Minibinder mutations against ribosomal protein uS17

The target was bacterial small ribosomal subunit protein uS17.

Target sequence: MSSAANPARGSRKSEIGVVTSDKTAKTRRVEIDRLVSHPKYGKFQRRRTVAIAHDEEQISHAGDLVEIVETRPISKTKHWRVVRVIRSSASASDQADS

Starting binder: QDYREREFLKFFKKYVAEYFKKNGIPVDYERLEKMSSNRLLYFLLYEAGMPESKVDELIDMAWEELKEQ

The predicted pose of the binder on its target:
């Protein structure tokens, strides 16, 4: 049972990823870099996985680095929500202004 | 599985710290120690600007050391 005032501990995962698609107004395709072990050999490799996140406020755009939080299913494919933009792609090229 | 990931991450952070030290890159070691693997990859790739190939190299170095333990 989720608490009304305080979010339940451990019921939500937080991840950081790059938005790769913002074609739909409130949906973002986010690619997450993870360290994943090979199930048989245990070798660790960098692997990219995809999360479909809801962006109600439309604060993120393609190229942005975002924090997303796992949430109760909003739809069949949306189990994540964008909570903030960590780094905007526009600010990533800010040296060009001067 | 979780245990091996934590052990690997310790070695990976060690190699990251050694790389930064050797190259004179200032790093907040307390912050580094608290990072999840996801946050660490973001930090290396985007904040530190480390090339993907270098990140993968450090991952491989950490794996080789873990394997030899």
């Amino acid at each position: 049972m989720s608490s009304a005032a305080n979010p339940a501990r451990g019921s939500r995962k937080s991840e950081i990823g790059v938005v790769t698609s913002d074609k739909t107004a409130k949906t973002r395709r986010v690619e997450i870099d993870r360290l994943v072990s090979h199930p048989k050999y245990g070798k660790f490799q960098r692997r990219r996985t995809v999360a479909i996140a809801h962006d109600e406020e439309q604060i993120s755009h393609a190229g942005d680095l975002v924090e997303i939080v796992e949430t109760r299913p909003i739809s069949k494919t949306k189990h994540w929500r964008v909570v903030r933009v960590i780094r905007s792609s526009a600010s990533a090229s800010d040296q060009a202004d001067s | 599985q979780d245990y091996r990931e934590r052990e690997f991450l310790k070695f990976f952070k060690k190699y990251v710290a050694e790389y930064f030290k050797k190259n004179g890159i200032p790093v907040d070691y307390e912050r580094l120690e608290k990072m999840s693997s996801n946050r660490l990859l973001y930090f290396l790739l985007y904040e530190a600007g480390m090339p993907e190939s270098k990140v993968d190299e450090l991952i491989d170095m950490a794996w080789e050391e873990l394997k030899e333990q």

All structures and binding outcomes here come from computed predictions of the interface, not from measurements.

1. After P51→S, the predicted affinity for the target was about the same as that of the starting binder, which served as the reference. Position 51 lay in a binder loop, and neither proline nor serine made lasting contact with the target. The mutation was not kept.

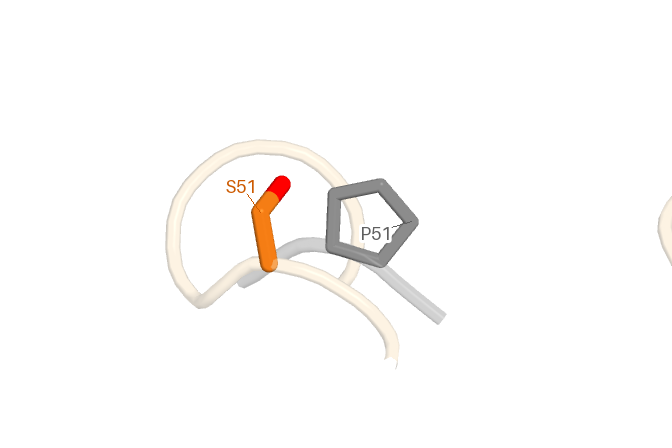
P51→S, with no target residue near enough to draw; in the close-ups, old side chains are gray, new ones orange and target residues blue. Here and below, any dashes link polar atoms that lie close in one sampled model; a bond that most other predictions lack is treated as absent in the text.

2. The F12→A variant lost predicted affinity. In the binder's first helix, F12 had rested against target L35, which alanine did not reach. Binder N38 also lost its contact with target I16 and its hydrogen bonds to the backbone of target I16 and D33. That wider disturbance may have mattered more than the missing ring contact itself. The reference kept F12.

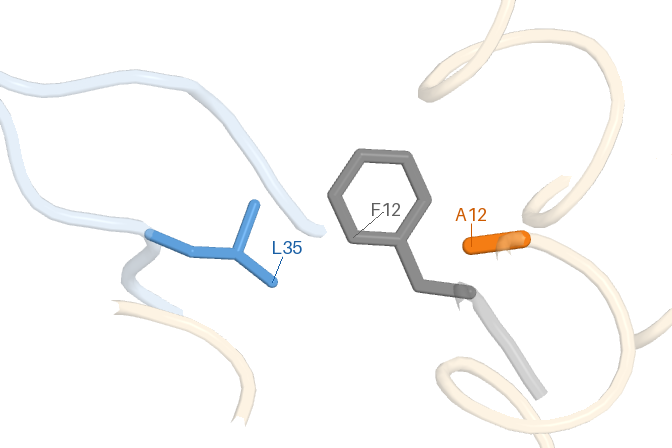
F12→A, shown with target L35.

3. With L45→F introduced, the modelled affinity held steady. In the binder's third helix, L45 had only grazed target D33, whereas the larger phenylalanine lay against target R46. Binder S37 gained a hydrogen bond to the target L35 backbone, and binder Y42 reached target G17 and D33, but binder E52 lost its salt bridge to target R48. These changes may have offset one another, and the mutation was dropped.

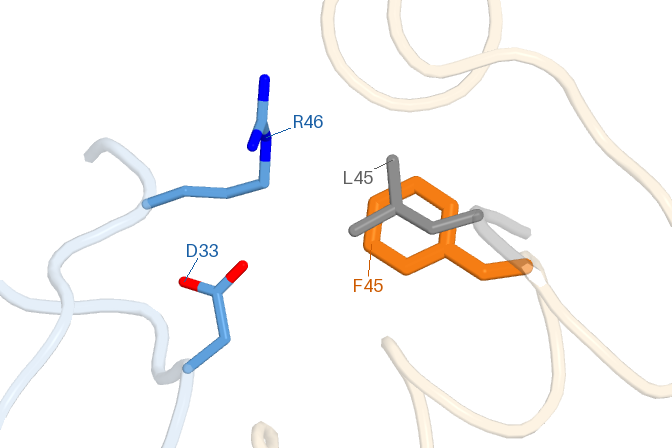
L45→F, shown with target D33 and R46.

4. The predicted outcome of R4→A for engagement of the target was essentially no change. Both arginine and alanine at this first-helix position only brushed target F44, so the long, charged side chain apparently added little. The reference stood.

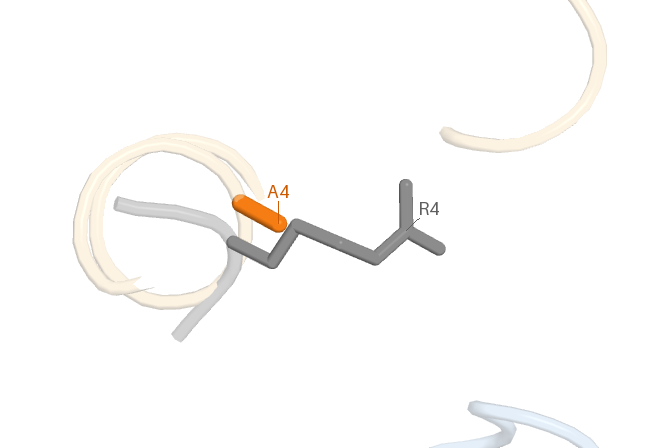
R4→A, with no target residue close enough to appear.

5. Variant E5→K + L41→S behaved as a severely compromised binder in the prediction. Binder E5 had lain against target F44, and L41, in the third helix, against target D33, R34, L35 and R46. The variant could not be placed reliably, so its contacts were unknown. A small, polar serine plausibly left the site of L41 underfilled, but the charge reversal at position 5 could also have contributed. Neither mutation was kept.

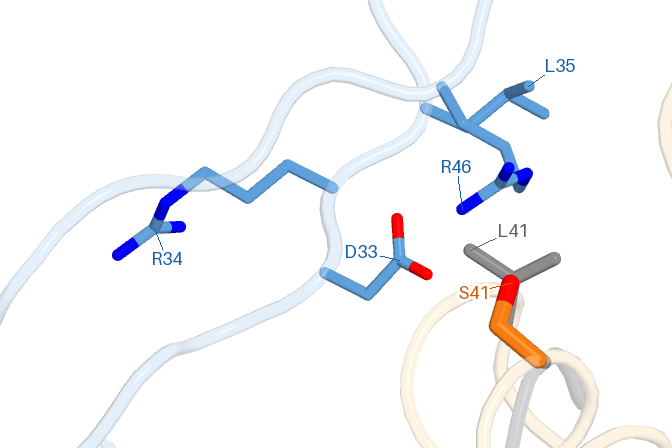
L41→S, shown with target D33, R34, L35 and R46.

6. For R4→T, the computed binding was on a par with the reference. Threonine settled against target F44, which arginine had only skimmed, yet the closer contact brought no clear benefit. Together with the alanine variant, this suggested a tolerant position at the edge of the interface. R4 stayed.

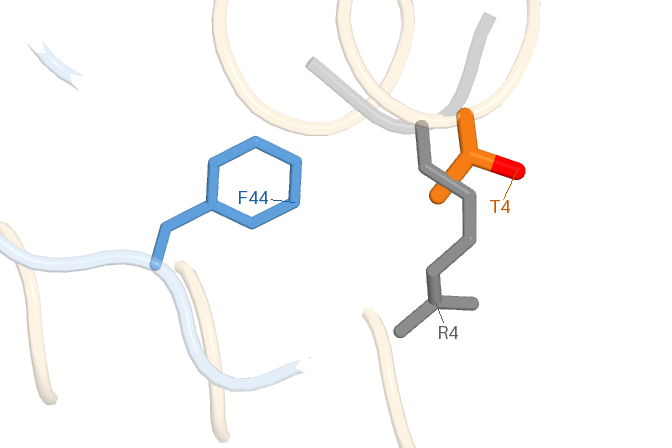
R4→T, shown with target F44.

7. After E5→Y + F12→D, the predicted affinity was about the same. Tyrosine preserved the contact of binder position 5 with target F44, while aspartate at 12 made only glancing contact with target L35. Binder R39 gained a salt bridge to target E67. Unlike F12→A, this variant retained the hydrogen bonds of binder N38. The F12 ring was therefore dispensable in this setting, although the tyrosine or the new salt bridge may have compensated. The pair was not adopted.

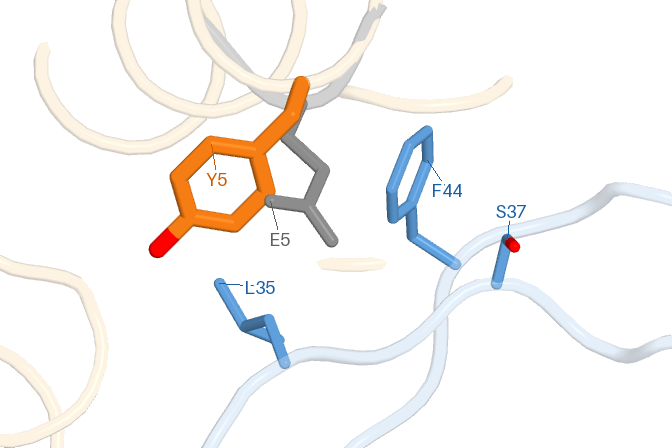
E5→Y, shown with target L35, S37 and F44.

8. The L41→Y variant lost much of its predicted affinity. Leucine had fitted against target D33, R34, L35 and R46, and with tyrosine no dependable binding arrangement emerged. This time the loss belonged to position 41 alone. A rigid ring with a polar tip was probably a poor fit for a site that suited a compact aliphatic side chain. The reference kept L41.

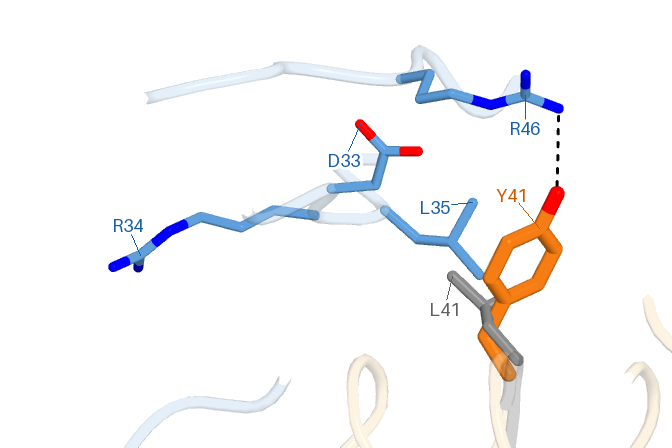
L41→Y, shown with target D33, R34, L35 and R46.

9. With Y42→F introduced, the modelled affinity held level. Both rings, projecting from the binder's third helix, lay against target I16 and L65. The tyrosine hydroxyl thus seemed to contribute little on this hydrophobic patch. The reference was unchanged.

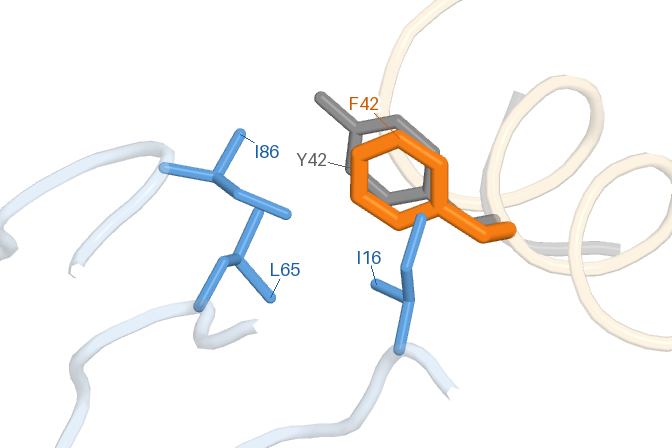
Y42→F, shown with target I16, L65 and I86.

10. The predicted outcome of N38→V + I59→Y was a large loss of binding. Binder N38 had touched target E15 and I16 and hydrogen-bonded to the backbone of target I16 and D33. Binder I59, in the fourth helix, had rested on target L35. No trustworthy complex was obtained for the variant. A valine side chain cannot form hydrogen bonds, and tyrosine may have crowded target L35, but the two effects could not be separated. Both mutations were discarded.

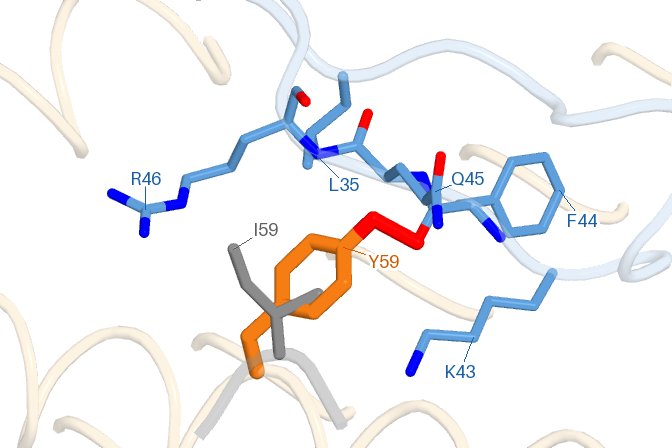
I59→Y, shown with target L35, K43, F44, Q45 and R46.

11. Variant D56→E was predicted to bind about as well as the reference. The longer acid in the fourth helix maintained the salt bridge to target R46. Binder S37 gained a hydrogen bond to the target L35 backbone, and binder R39 gained a hydrogen bond to target S14 and a salt bridge to target E67. Meanwhile, binder E52 lost its packing against target R46 and its salt bridge to target R48. The exchange appeared to be even, and D56 stayed.

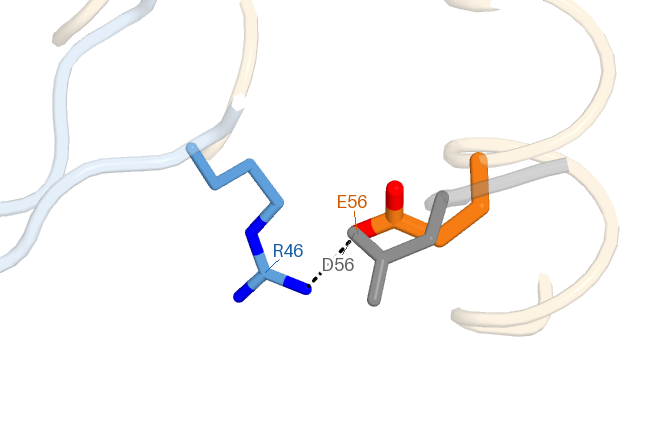
D56→E, shown with target R46.

12. For Q1→V, the computed binding matched the reference. The glutamine at the binder's N-terminus had lightly touched target S37, and valine made no persistent contact. That marginal interaction seemed expendable, and the mutation was not kept.

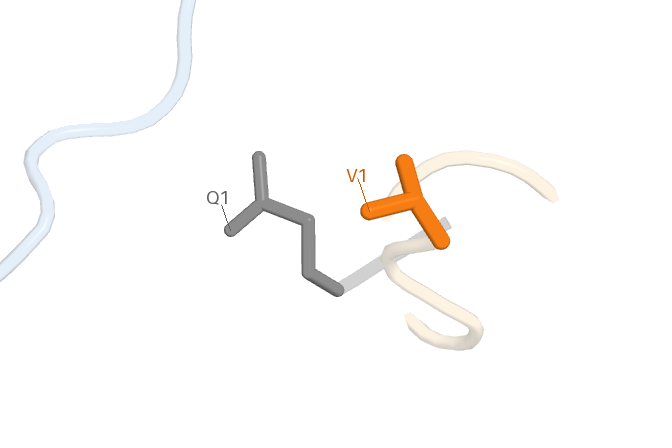
Q1→V, with the old binder overlaid on the new pose and no target residue near enough to draw.

13. After Y42→M, the predicted affinity was higher. Methionine retained the contacts with target I16 and L65 and extended them to target G17, V18 and D33. Binder E47 also came against target L65, while binder F12 lost contact with target L35. Since phenylalanine had changed little here, the flexible methionine probably followed the surface of the target's strands better than either ring. This variant became the reference.

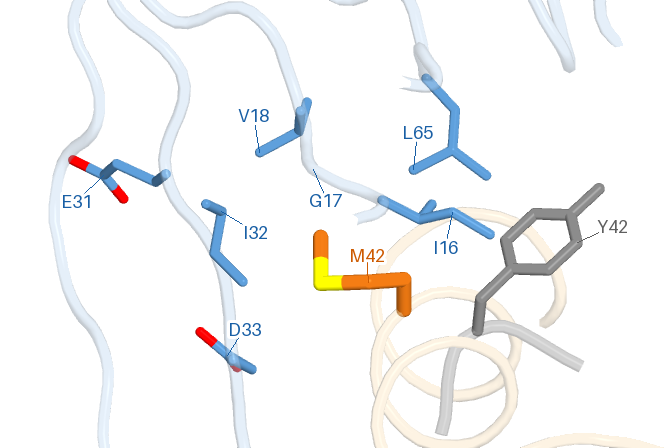
Y42→M, shown with target I16, G17, V18, E31, I32, D33 and L65.

14. The I59→F variant lost modelled affinity. Isoleucine had contacted target L35, and phenylalanine spread further, onto target F44, Q45 and R46. Binder E5 also reached target L35, but binder L41 lost its contact with that residue. The ring may have disturbed the fit around target L35 at a cost greater than its added contacts repaid, a reading also compatible with the earlier variant containing I59→Y. The reference kept I59.

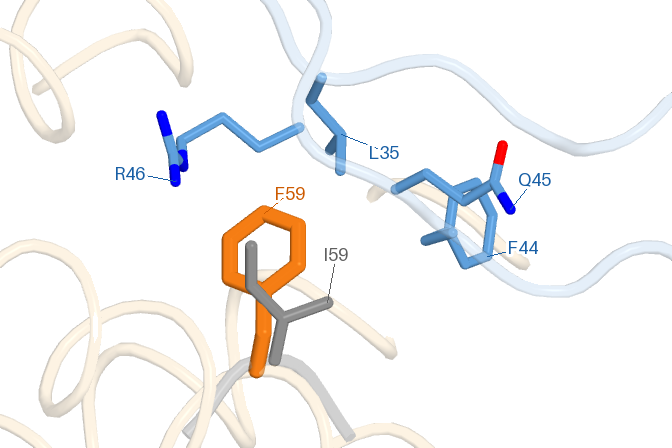
I59→F, shown with target L35, F44, Q45 and R46.

15. With F8→M introduced, the predicted affinity rose. Methionine in the first helix touched target L35 and F44, just as phenylalanine had. The differences lay elsewhere: binder S37 gained a hydrogen bond to the target L35 backbone and binder I59 reached target R46, while binder L45 lost contact with target D33. A more pliable hydrophobic side chain may have let the neighboring helices seat better. M8 joined M42 in the new reference.

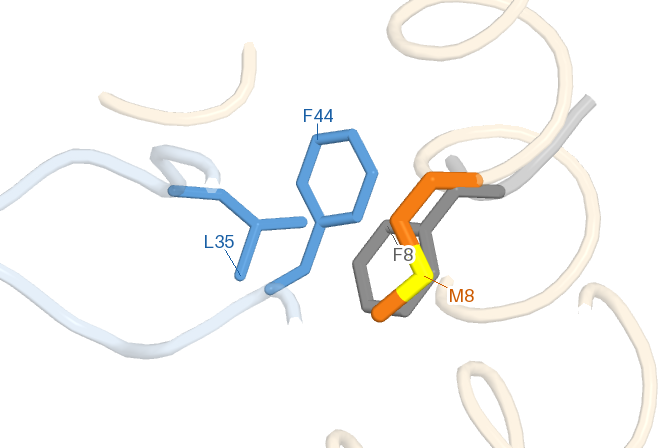
F8→M, shown with target L35 and F44.

16. The predicted outcome of K10→R for engagement of the target was no appreciable change. The mutation preserved the positive charge at a first-helix position where neither side chain consistently met the target. It was not carried forward.

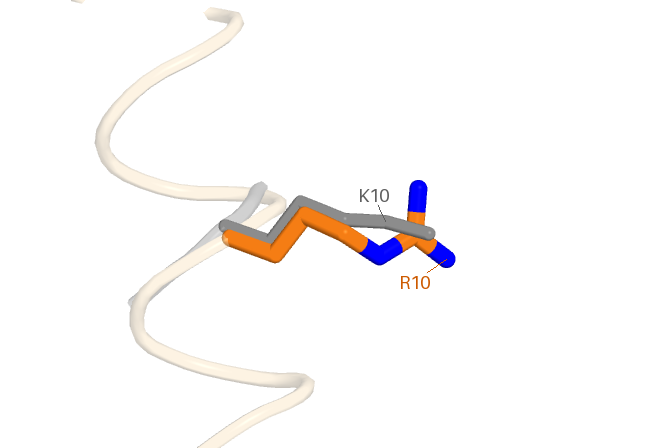
K10→R, with no target residue close enough to appear.

17. Variant S37→D + L41→I behaved as an improved binder in the prediction. Like serine, aspartate at binder position 37 lay against target L35 and hydrogen-bonded to its backbone. Isoleucine met target D33, R34, L35 and R46, as leucine had. The unchanged contacts did not explain the gain. Aspartate might have suited the positively charged target, or isoleucine might have fitted more snugly, but neither was tested alone. Both entered the reference.

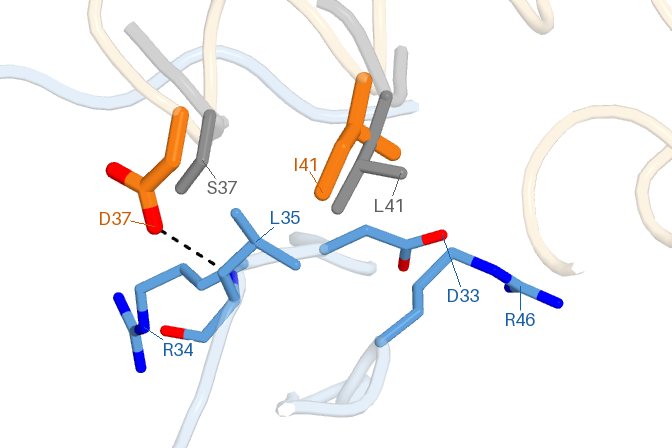
S37→D + L41→I, shown with target D33, R34, L35 and R46.

18. For D2→S + Y15→Q, the computed binding was comparable to the reference. Both positions lay in the binder's first helix and had no sustained target contact before or after mutation, which probably explained the tolerance. The pair was left out.

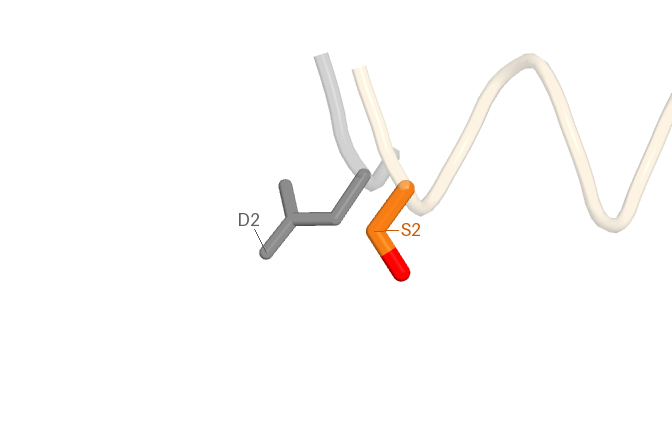
D2→S, with no target residue near enough to draw.

19. After R39→F + P51→W, the predicted affinity was much lower. Binder R39, in the third helix, had rested against target I16, while the loop residue P51 had stayed off the interface. The variant gave no reliable bound structure. Position 51 had tolerated serine, and R39 had paired with target E67 in some variants, which pointed toward the loss of arginine as the cause. A harmful effect of the bulky tryptophan could not be excluded. Neither mutation was kept.

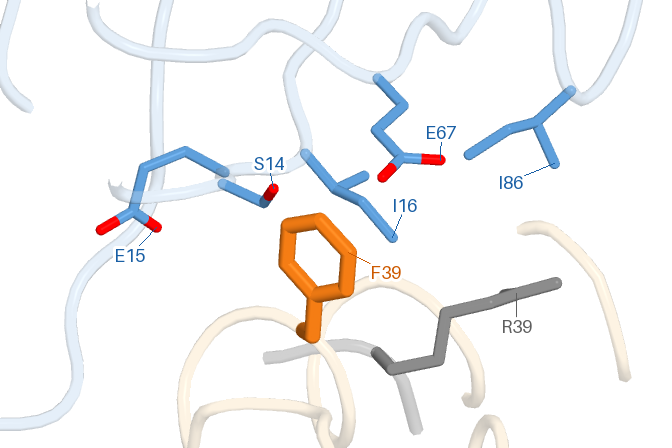
R39→F, shown with target S14, E15, I16, E67 and I86.

The best design carried F8→M + S37→D + L41→I + Y42→M. It was predicted to bind far better than the starting binder, and its interface was modelled with confidence.

Final binder: QDYREREMLKFFKKYVAEYFKKNGIPVDYERLEKMSDNRLIMFLLYEAGMPESKVDELIDMAWEELKEQ

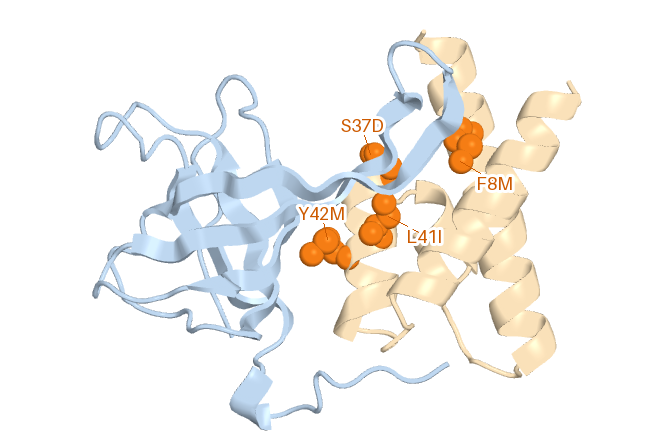
The final complex, with the target in pale blue, the binder in pale orange and the side chains that differ from the start as orange spheres.

The predictions favored a binder that covered the hydrophobic residues on the target's strands with aliphatic or flexible side chains. Methionine was preferred to an aromatic ring both at binder position 42, over target I16, V18 and L65, and at position 8, against target L35 and F44. Leucine or isoleucine at binder position 41 and isoleucine at 59 suited the region around target L35 and R46. Aromatic residues served at the flanks, with binder Y46 on target V18 and L65 and binder W63 on target G42, K43 and F44, though neither was varied.

The favored design also had polar anchors. Binder D37 and N38 hydrogen-bonded to the target backbone at L35, I16 and D33, and the fourth helix offered acids to the target's basic residues: binder E52 to R46 and R48, D56 to R46, and D60 to K43. Binder positions 1, 2, 4, 10 and 15 were indifferent to the substitutions tried. The predictions argued against tyrosine at binder position 41, phenylalanine at 59 and alanine at 12. On the weaker evidence of paired mutations, they also argued against serine at 41 and hydrophobic replacements for N38 or R39.